The target is a SUKH-4 family immunity protein from Actinomycetes.

Target sequence: MITHQDMTELHGDGNIITVPPSDVELLRLRAEDAEVLGTVGLPRFSPPFFTTQVEGHPKFLKVFDIVTREGKEHREVIIGGPPGDPGMRFSVSAYEGFVMLLQMGGTRPQGEIVNNNLSEFVEFLHEIGRHQALAADDPFAARESLHDLSNRLKSIDPFSFEQPDNWWSLALDHLASTGES

Starting minibinder sequence: GIIINSVTTDDDGITTTDAIATLGDVTLDLRVEESNDPNDNTIRIYVLPADGDDDDVEDLDLPDDVVSRKNARSEDTLKKFKYVFLFIPLVLQL

The two are predicted to dock like this:
Amino acid sequence: MITHQDMTELHGDGNIITVPPSDVELLRLRAEDAEVLGTVGLPRFSPPFFTTQVEGHPKFLKVFDIVTREGKEHREVIIGGPPGDPGMRFSVSAYEGFVMLLQMGGTRPQGEIVNNNLSEFVEFLHEIGRHQALAADDPFAARESLHDLSNRLKSIDPFSFEQPDNWWSLALDHLASTGES
Amino acid sequence: GIIINSVTTDDDGITTTDAIATLGDVTLDLRVEESNDPNDNTIRIYVLPADGDDDDVEDLDLPDDVVSRKNARSEDTLKKFKYVFLFIPLVLQL
């Protein structure tokens, strides 16, 4: 599991947000997801795919309780979104543990399960963040390492790449295309 | 769009909005509850039963665990996930 120290070493001490224990308890997440938010933390900004500092609404830690016609309850906790896209958010499904990408704009809103749990999502962010740091210092080395990055992410959560239009598949395509320039 | 049918606030400071929300060709009757407490960061949305039973909107359903997630990758199950988020932006306009 990625640690708070791993995150602060990559992003800097002031750039990882942890949620205080009393606040995280109110979210009613699974214990393992609560631990990630409370002790590991999330980056304020992890370009190009994630920030907690989203534009517009909903904001970080907004909670949506949705009750279906059959009375089944869903609880989604907003954790961030892709930078610069107010129509998109990442959330944690409180009871199931999934990390969702919510596309809330346009005429056909939709959701995708992007990772099985928050720990996997943070691990993806950390691996990609290390790649982006390498790309800033040595673009050719970053391009050469992209296949290894892909293999590491697929070993963590292979279902994230099952379809070419899955979020993380598109993310890898983006990294490959920017490496050509 | 959203059409507000009623807004009431009870003695506990809970505001309930009954509304008809339409996005594209999908229409839902919603009851939205929000607390006056500025420290309460939760919006509760009830998808109400449709009059006449024939206004089919696919249920908001997520798989229960990792095994269910693998099964949920079927095209039919993924279509059900689409409606979980259909009305969040409209509710935020309230």
């Amino acid at each position: 599991m990625i640690t708070h120290q791993d995150m602060t070493e990559l992003h800097g001490d002031g750039n990882i947000i942890t949620v205080p224990p009393s606040d995280v308890e109110l979210l009613r997440l699974r214990a393992e997801d609560a631990e990630v938010l409370g002790t590991v933390g999330l980056p304020r900004f992890s370009p190009p795919f994630f920030t907690t500092q989203v534009e517009g609404h909903p904001k970080f830690l907004k909670v949506f309780d949705i009750v279906t016609r059959e009375g089944k309850e869903h609880r989604e906790v907003i954790i961030g979104g892709p930078p610069g896209d107010p129509g998109m958010r990442f959330s944690v499904s409180a009871y199931e543990g999934f990390v969702m990408l919510l596309q809330m704009g346009g005429t056909r809103p939709q959701g995708e399960i992007v990772n099985n749990n928050l720990s996997e999502f943070v691990e993806f962010l950390h691996e990609i963040g290390r790649h982006q740091a390498l790309a800033a210092d040595d673009p050719f080395a970053a391009r050469e390492s992209l296949h290894d990055l892909s293999n590491r992410l697929k070993s963590i959560d292979p279902f994230s790449f099952e379809q070419p239009d899955n979020w993380w598949s598109l993310a890898l395509d983006h990294l490959a295309s920017t490496g050509e320039s | 769009g959203i059409i507000i049918n009623s807004v009431t606030t009870d003695d506990d400071g809970i505001t309930t909005t009954d509304a008809i929300a339409t996005l594209g060709d999908v229409t839902l009757d919603l009851r939205v509850e929000e607390s006056n407490d500025p420290n309460d960061n939760t919006i509760r949305i009830y998808v109400l039963p449709a009059d006449g039973d024939d206004d089919d909107v696919e249920d908001l359903d997520l798989p229960d665990d990792v095994v269910s997630r693998k099964n949920a990758r079927s095209e039919d199950t993924l279509k059900k996930f689409k409606y979980v988020f259909l009305f969040i932006p409209l509710v935020l306009q309230l």

All structures and binding outcomes here are computed predictions, not measurements.

## Step 1: L86V

With L86V, predicted binding holds about steady versus the starting sequence, our first working design. In the binder's helix, Leu86 rests against target Pro109. The shorter valine only grazes it, so this contact seems to matter little.

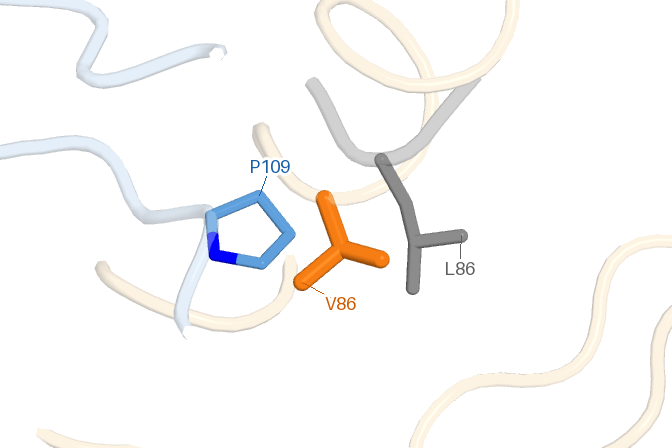
L86V beside target Pro109, with the old side chain gray, the new one orange and the target blue. Here and below, any dashes link polar atoms that lie close in one sampled model; a bond that most other predictions lack is treated as absent in the text.

## Step 2: L92I

The computed affinity of the L92I variant comes out about even with the working design. At this helix position, both isomers lie against target His57, Pro58 and Phe64, a patch that apparently accepts either branching pattern.

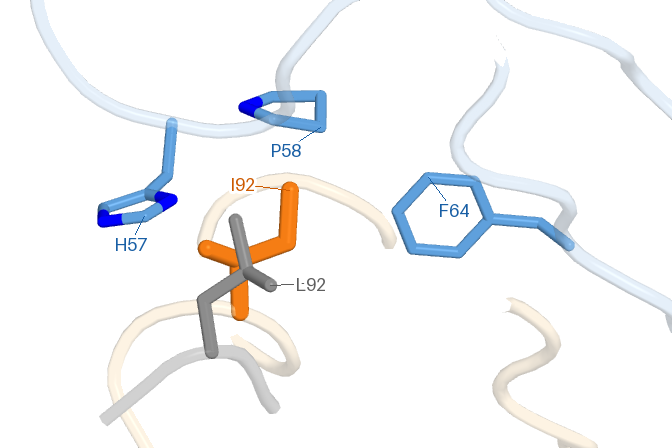
L92I with target His57, Pro58 and Phe64.

## Step 3: Y46W, P63W, I88F

Modeling suggests that, upon Y46W, P63W and I88F, the binder loses affinity. Trp46 keeps the strand's contact with target Val67, but Trp63 gives up the loop proline's hold on target Phe98 and Ile113. In the helix, Phe88 reaches further, adding target Pro58, Ile78 and Leu102, and the binder shifts. Broader contact at one site does not guarantee a better interface, though no single mutation can be blamed.

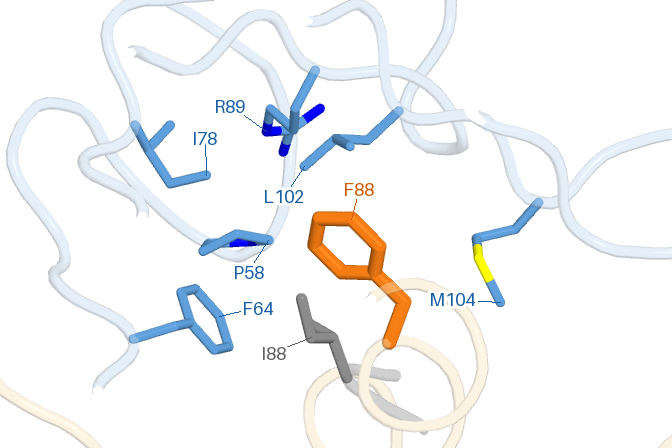
I88F among target Pro58, Phe64, Ile78, Leu102 and Met104.

## Step 4: I43N

I43N leaves predicted binding roughly level. This strand residue pairs with target Val63 and Asp65 through backbone hydrogen bonds, which asparagine preserves, perhaps explaining the tolerance. It adds a hydrogen bond to target Lys62, while the binder moves and its Arg44 loses a salt bridge to target Asp65.

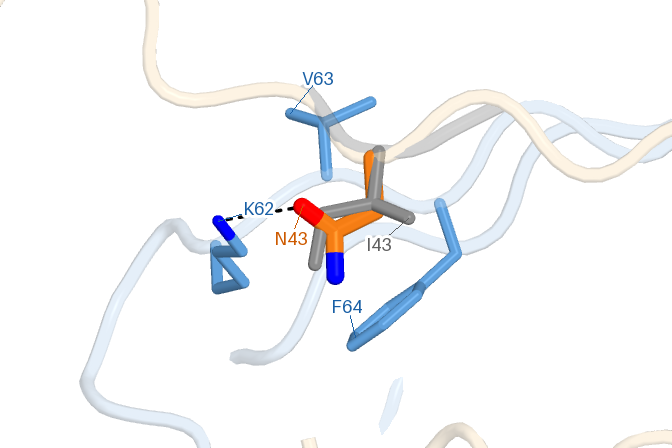
I43N with target Lys62, Val63 and Phe64.

## Step 5: Y46A

Set against the working design, Y46A comes out about even in modeled affinity. Removing the ring from this strand position leaves little contact with target Val67, and the binder resettles. The tyrosine appears dispensable.

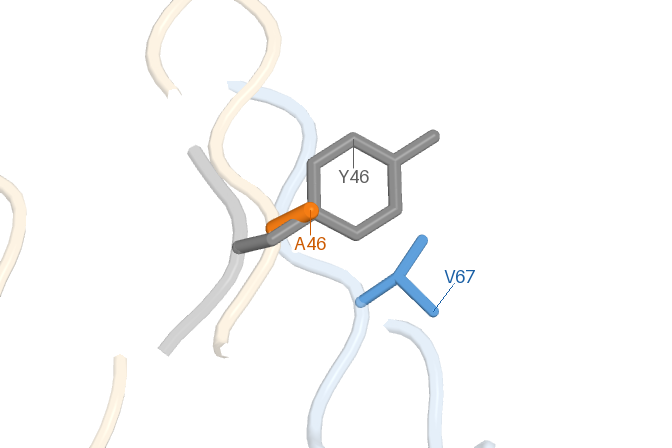
Y46A beside target Val67.

## Step 6: L48D, L60S, P89V

Upon L48D, L60S and P89V, the binder is predicted to retain its affinity. In a shifted pose, strand residue Asp48 forms a salt bridge with target Arg69, and helix residue Val89 meets target Pro109 as well as Met104. Loop position 60 loses its backbone hydrogen bond to target His74. Gains and losses may cancel, and the starting sequence remains the working design.

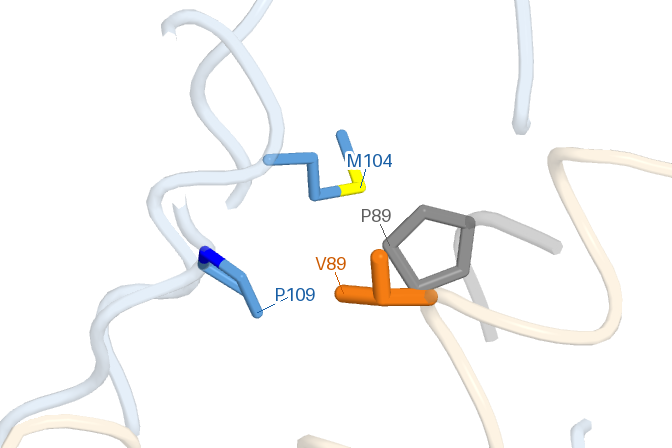
P89V near target Met104 and Pro109, with the old binder superimposed on the new pose.

## Step 7: R69V

With R69V, predicted binding improves greatly over the working design. The binder's Arg69, on the strand preceding the helix, lies against target Phe98, Ile113, Asn115 and Asn116 and forms a salt bridge with target Asp157. Valine surrenders all of this and merely brushes target Gly111.

The binder repositions, however, and afterward its Arg73 engages target Ile113 and Asp157, while its Asp56 hydrogen-bonds to target Thr68. Plausibly, a compact, strand-favoring residue permits a better overall fit than the long arginine allows. R69V is carried forward.

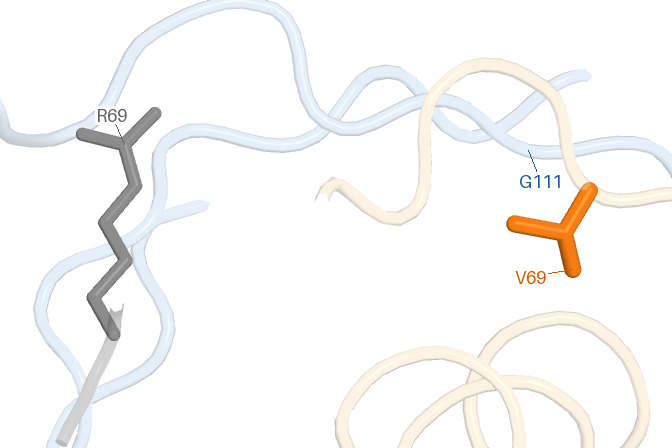
R69V near target Gly111, with the old binder superimposed on the new pose.

## Step 8: I2V, N39D, N71R

The modeled affinity of the I2V, N39D and N71R variant falls behind the new working design. Binder positions 2 and 39 make no lasting target contact. Loop residue Arg71 bonds to target Ile113, Val114, Asn116 and Asp157, but binder Arg73 loses its hold on Ile113 and Asp157. The arginines may be competing for one site.

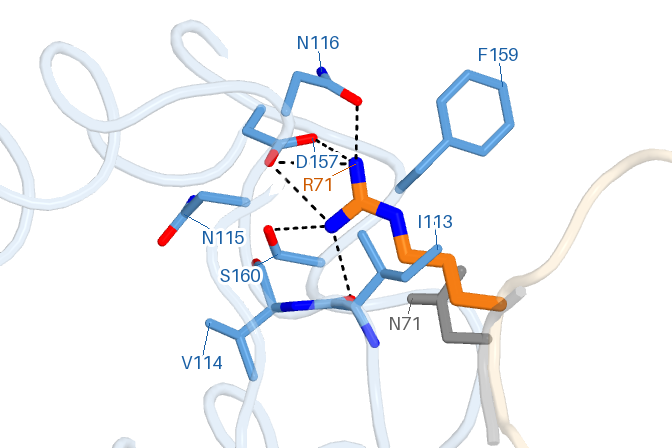
N71R with target Ile113, Val114, Asn116, Asp157 and Phe159.

## Step 9: V47I, D54E, D64N

Modeling suggests that the binder keeps its affinity upon V47I, D54E and D64N. Ile47 adds contact with target Ile66 and extends the strand pairing to target Arg69. In the loop, Glu54 trades a salt bridge with that arginine for a backbone hydrogen bond, and Asn64 keeps the backbone bond to target Arg108. None is adopted.

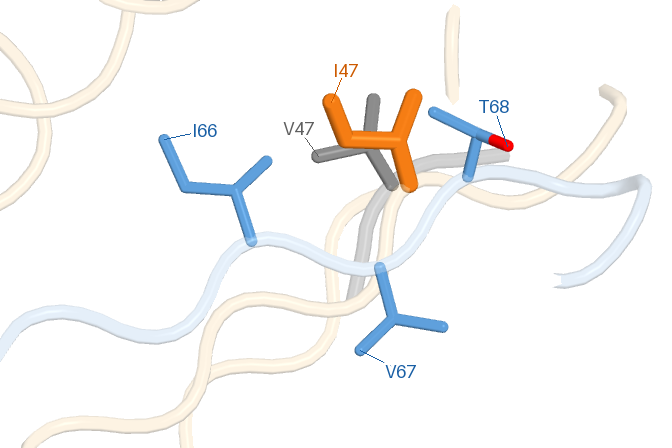
V47I with target Ile66, Val67 and Thr68.

## Step 10: D56E, D65Y, V84F

With D56E, D65Y and V84F, predicted binding deteriorates. Loop residue Glu56 gains a salt bridge to target Lys72 but loses the hydrogen bond to target Thr68, and it stays near the like-charged target Glu70. Binder Tyr65 hardly reaches target Arg108. In the helix, Phe84 keeps target Ile66 and His74 but loses Glu76. The ring may fit poorly, though its effect is not isolated.

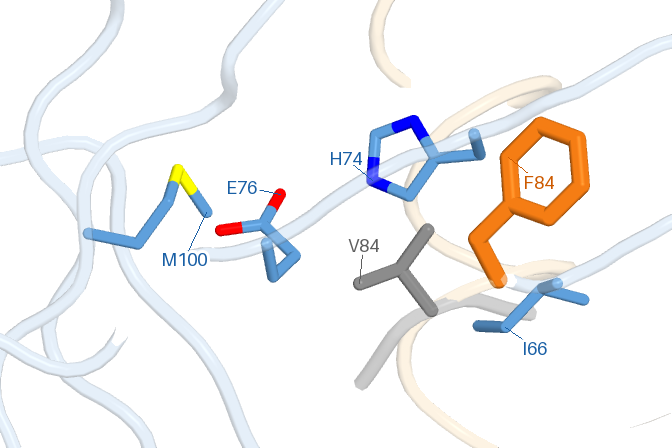
V84F among target Ile66, His74, Glu76 and Met100.

## Step 11: D65L

The D65L variant trails the working design in computed affinity. Its loop backbone now hydrogen-bonds to target Arg108, while binder Asp56 loses its bond to target Thr68. The contacts offer no clear explanation, although removing a negative charge near an arginine could be costly.

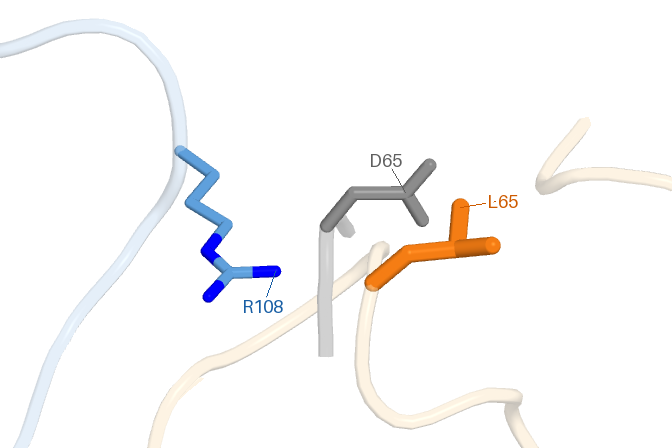
D65L beside target Arg108.

## Step 12: P89A

Upon P89A, the binder is expected to retain its affinity. Alanine keeps contact with target Pro109 and loses Met104. It generally suits a helix better than proline does, which may offset the smaller contact.

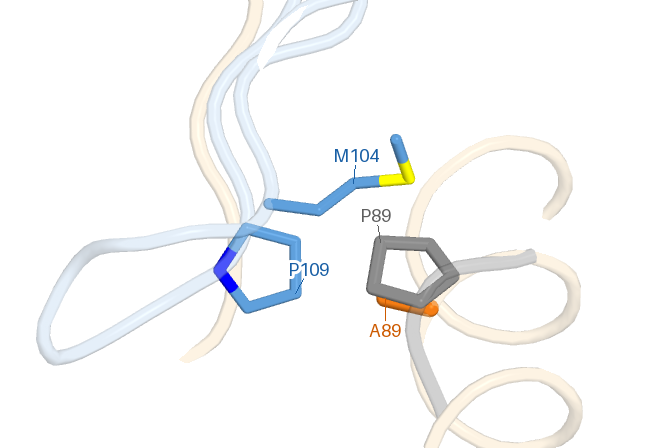
P89A with target Met104 and Pro109.

## Step 13: I45Y, Y46M, V67L

With I45Y, Y46M and V67L, predicted binding deteriorates sharply. Met46 still meets target Val67, and the binder's loop residue Leu67 still meets target Pro109. Tyr45 keeps the strand pairing and touches target Phe64 as well as Ile66. These contacts do not explain so large a loss, but a bulky, polar-tipped ring may suit this hydrophobic spot poorly.

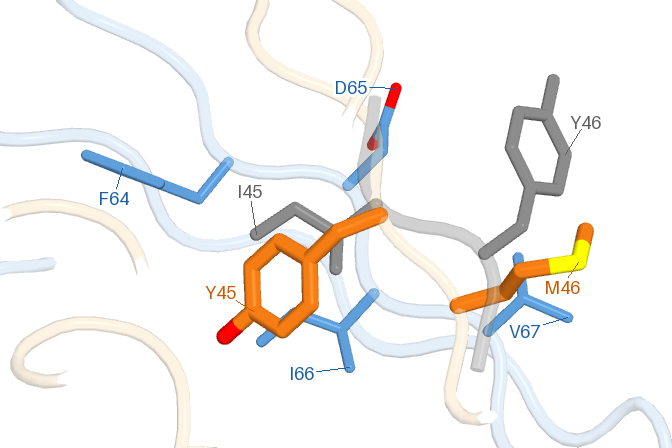
I45Y and Y46M along target Phe64, Asp65, Ile66 and Val67.

## Step 14: V69Q

Set against the working design, V69Q comes out behind in predicted affinity. Glutamine reaches target Phe98, but binder Leu48 lets go of target Arg69, and binder Asp56 loses its bond to target Thr68. Like arginine, glutamine is long and polar, which supports the inference that this strand position prefers something compact and nonpolar.

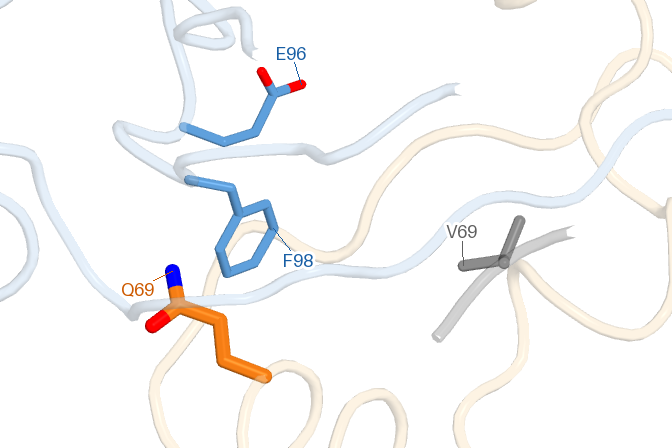
V69Q near target Glu96 and Phe98, with the old binder superimposed on the new pose.

## Step 15: I43T, I45H, D53W

Modeling suggests that, upon I43T, I45H and D53W, the binder loses a great deal of affinity. Strand pairing survives, but Thr43, while hydrogen-bonding to target Lys62, no longer covers target Phe64. His45 sets a polar ring against target Phe64 and Ile66, and loop residue Trp53 loses a backbone bond to target Arg69. Both large losses involve replacing binder Ile45, which casts suspicion on that change without isolating it.

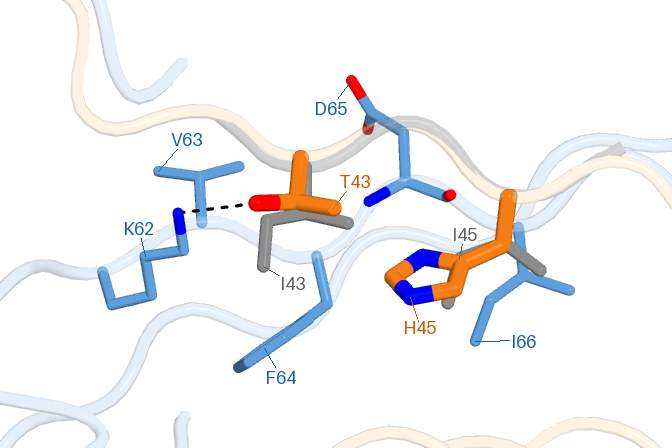
I45H and I43T along target Lys62 through Ile66.

## Step 16: R44K, F81Y, L86Y

With R44K, F81Y and L86Y, predicted binding holds about steady. Strand residue Lys44 and helix residue Tyr86 only skim target Asp65 and Pro109, respectively, as their predecessors do. Tyr81 stays against target Phe98 and Met100 and adds hydrogen bonds to target Ser93 and Glu96. These may only repay the cost of taking its hydroxyl out of water. The working design is unchanged.

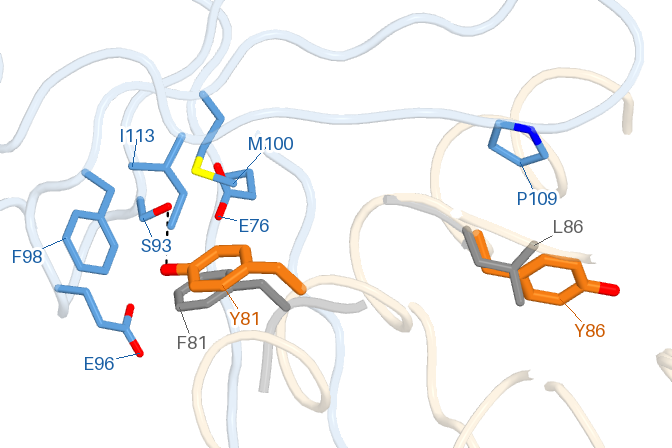
F81Y and L86Y with target Ser93, Glu96, Phe98, Met100 and Pro109.

## Step 17: L48S, F85V, P89Y

The computed affinity of the L48S, F85V and P89Y variant comes out ahead of the working design. Ser48 maintains the strand's contact with target Arg69. In the helix, the smaller Val85 leaves target Met100 and Leu102 and lies along target Pro109, Gln110 and Gly111. Tyr89 keeps target Met104 and Pro109 and adds hydrogen bonds to the backbone of target Gly106 and Thr107.

A ring with a hydroxyl plausibly suits this loop, which offers both nonpolar surface and available backbone groups. The credit nevertheless belongs to the set, and all three mutations are kept.

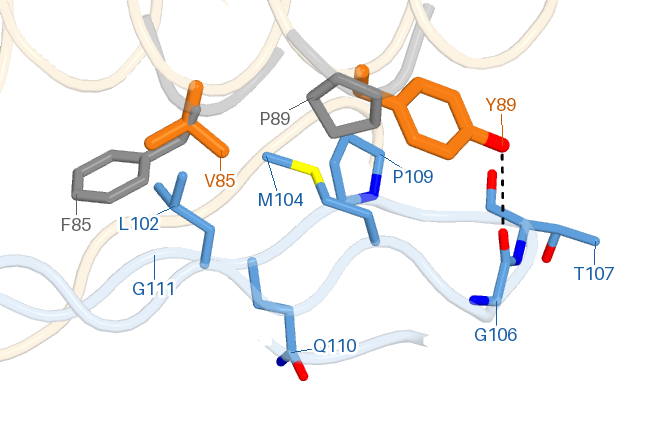
F85V and P89Y with target Met104, Gly106, Thr107, Pro109, Gln110 and Gly111.

## What this target wants

The best design of the series carries L48S, R69V, F85V and P89Y. It has a confidently modeled interface and is predicted to bind far better than the start.

Final sequence: GIIINSVTTDDDGITTTDAIATLGDVTLDLRVEESNDPNDNTIRIYVSPADGDDDDVEDLDLPDDVVSVKNARSEDTLKKFKYVVLFIYLVLQL

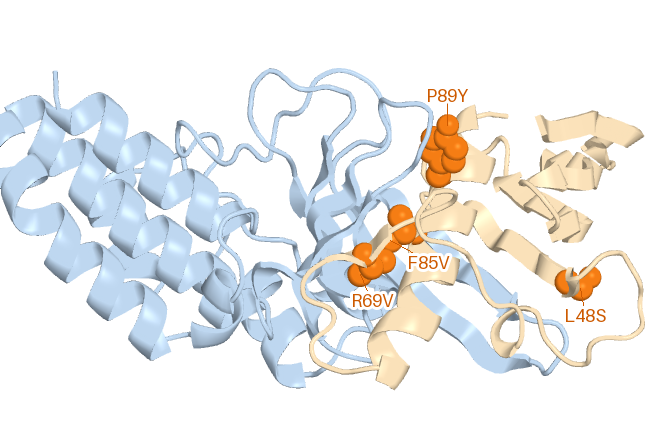
The final complex, with the target pale blue, the binder pale orange and side chains that differ from the start as orange spheres.

The predictions favor a binder whose residues 41 to 47 pair, backbone to backbone, with target Val63, Asp65 and Val67. Isoleucine is the safest choice at binder position 45, against target Phe64 and Ile66, whereas positions 43 and 46 tolerate asparagine and alanine, respectively, at least in the starting design.

The binder's helix supplies a largely hydrophobic face: an aromatic ring at 81 for target Phe98 and Met100, and aliphatic residues at 84, 88 and 92 for target Ile66, Phe64 and Met104. Binder Val85 and Tyr89, introduced together with Ser48, are favored around target Pro109. A compact valine at binder position 69 goes with a pose in which binder Ser68 and Lys70 pair with the target backbone from Pro109 to Ile113, and binder Arg73 reaches target Asp157.

On the binder, the predictions disfavor long polar residues at 69 and leucine in place of Asp65. Less certainly, because these mutations come in groups, they also disfavor polar rings at 45, an arginine at 71 competing with Arg73, and bulky aromatics at 63, 84 and 88.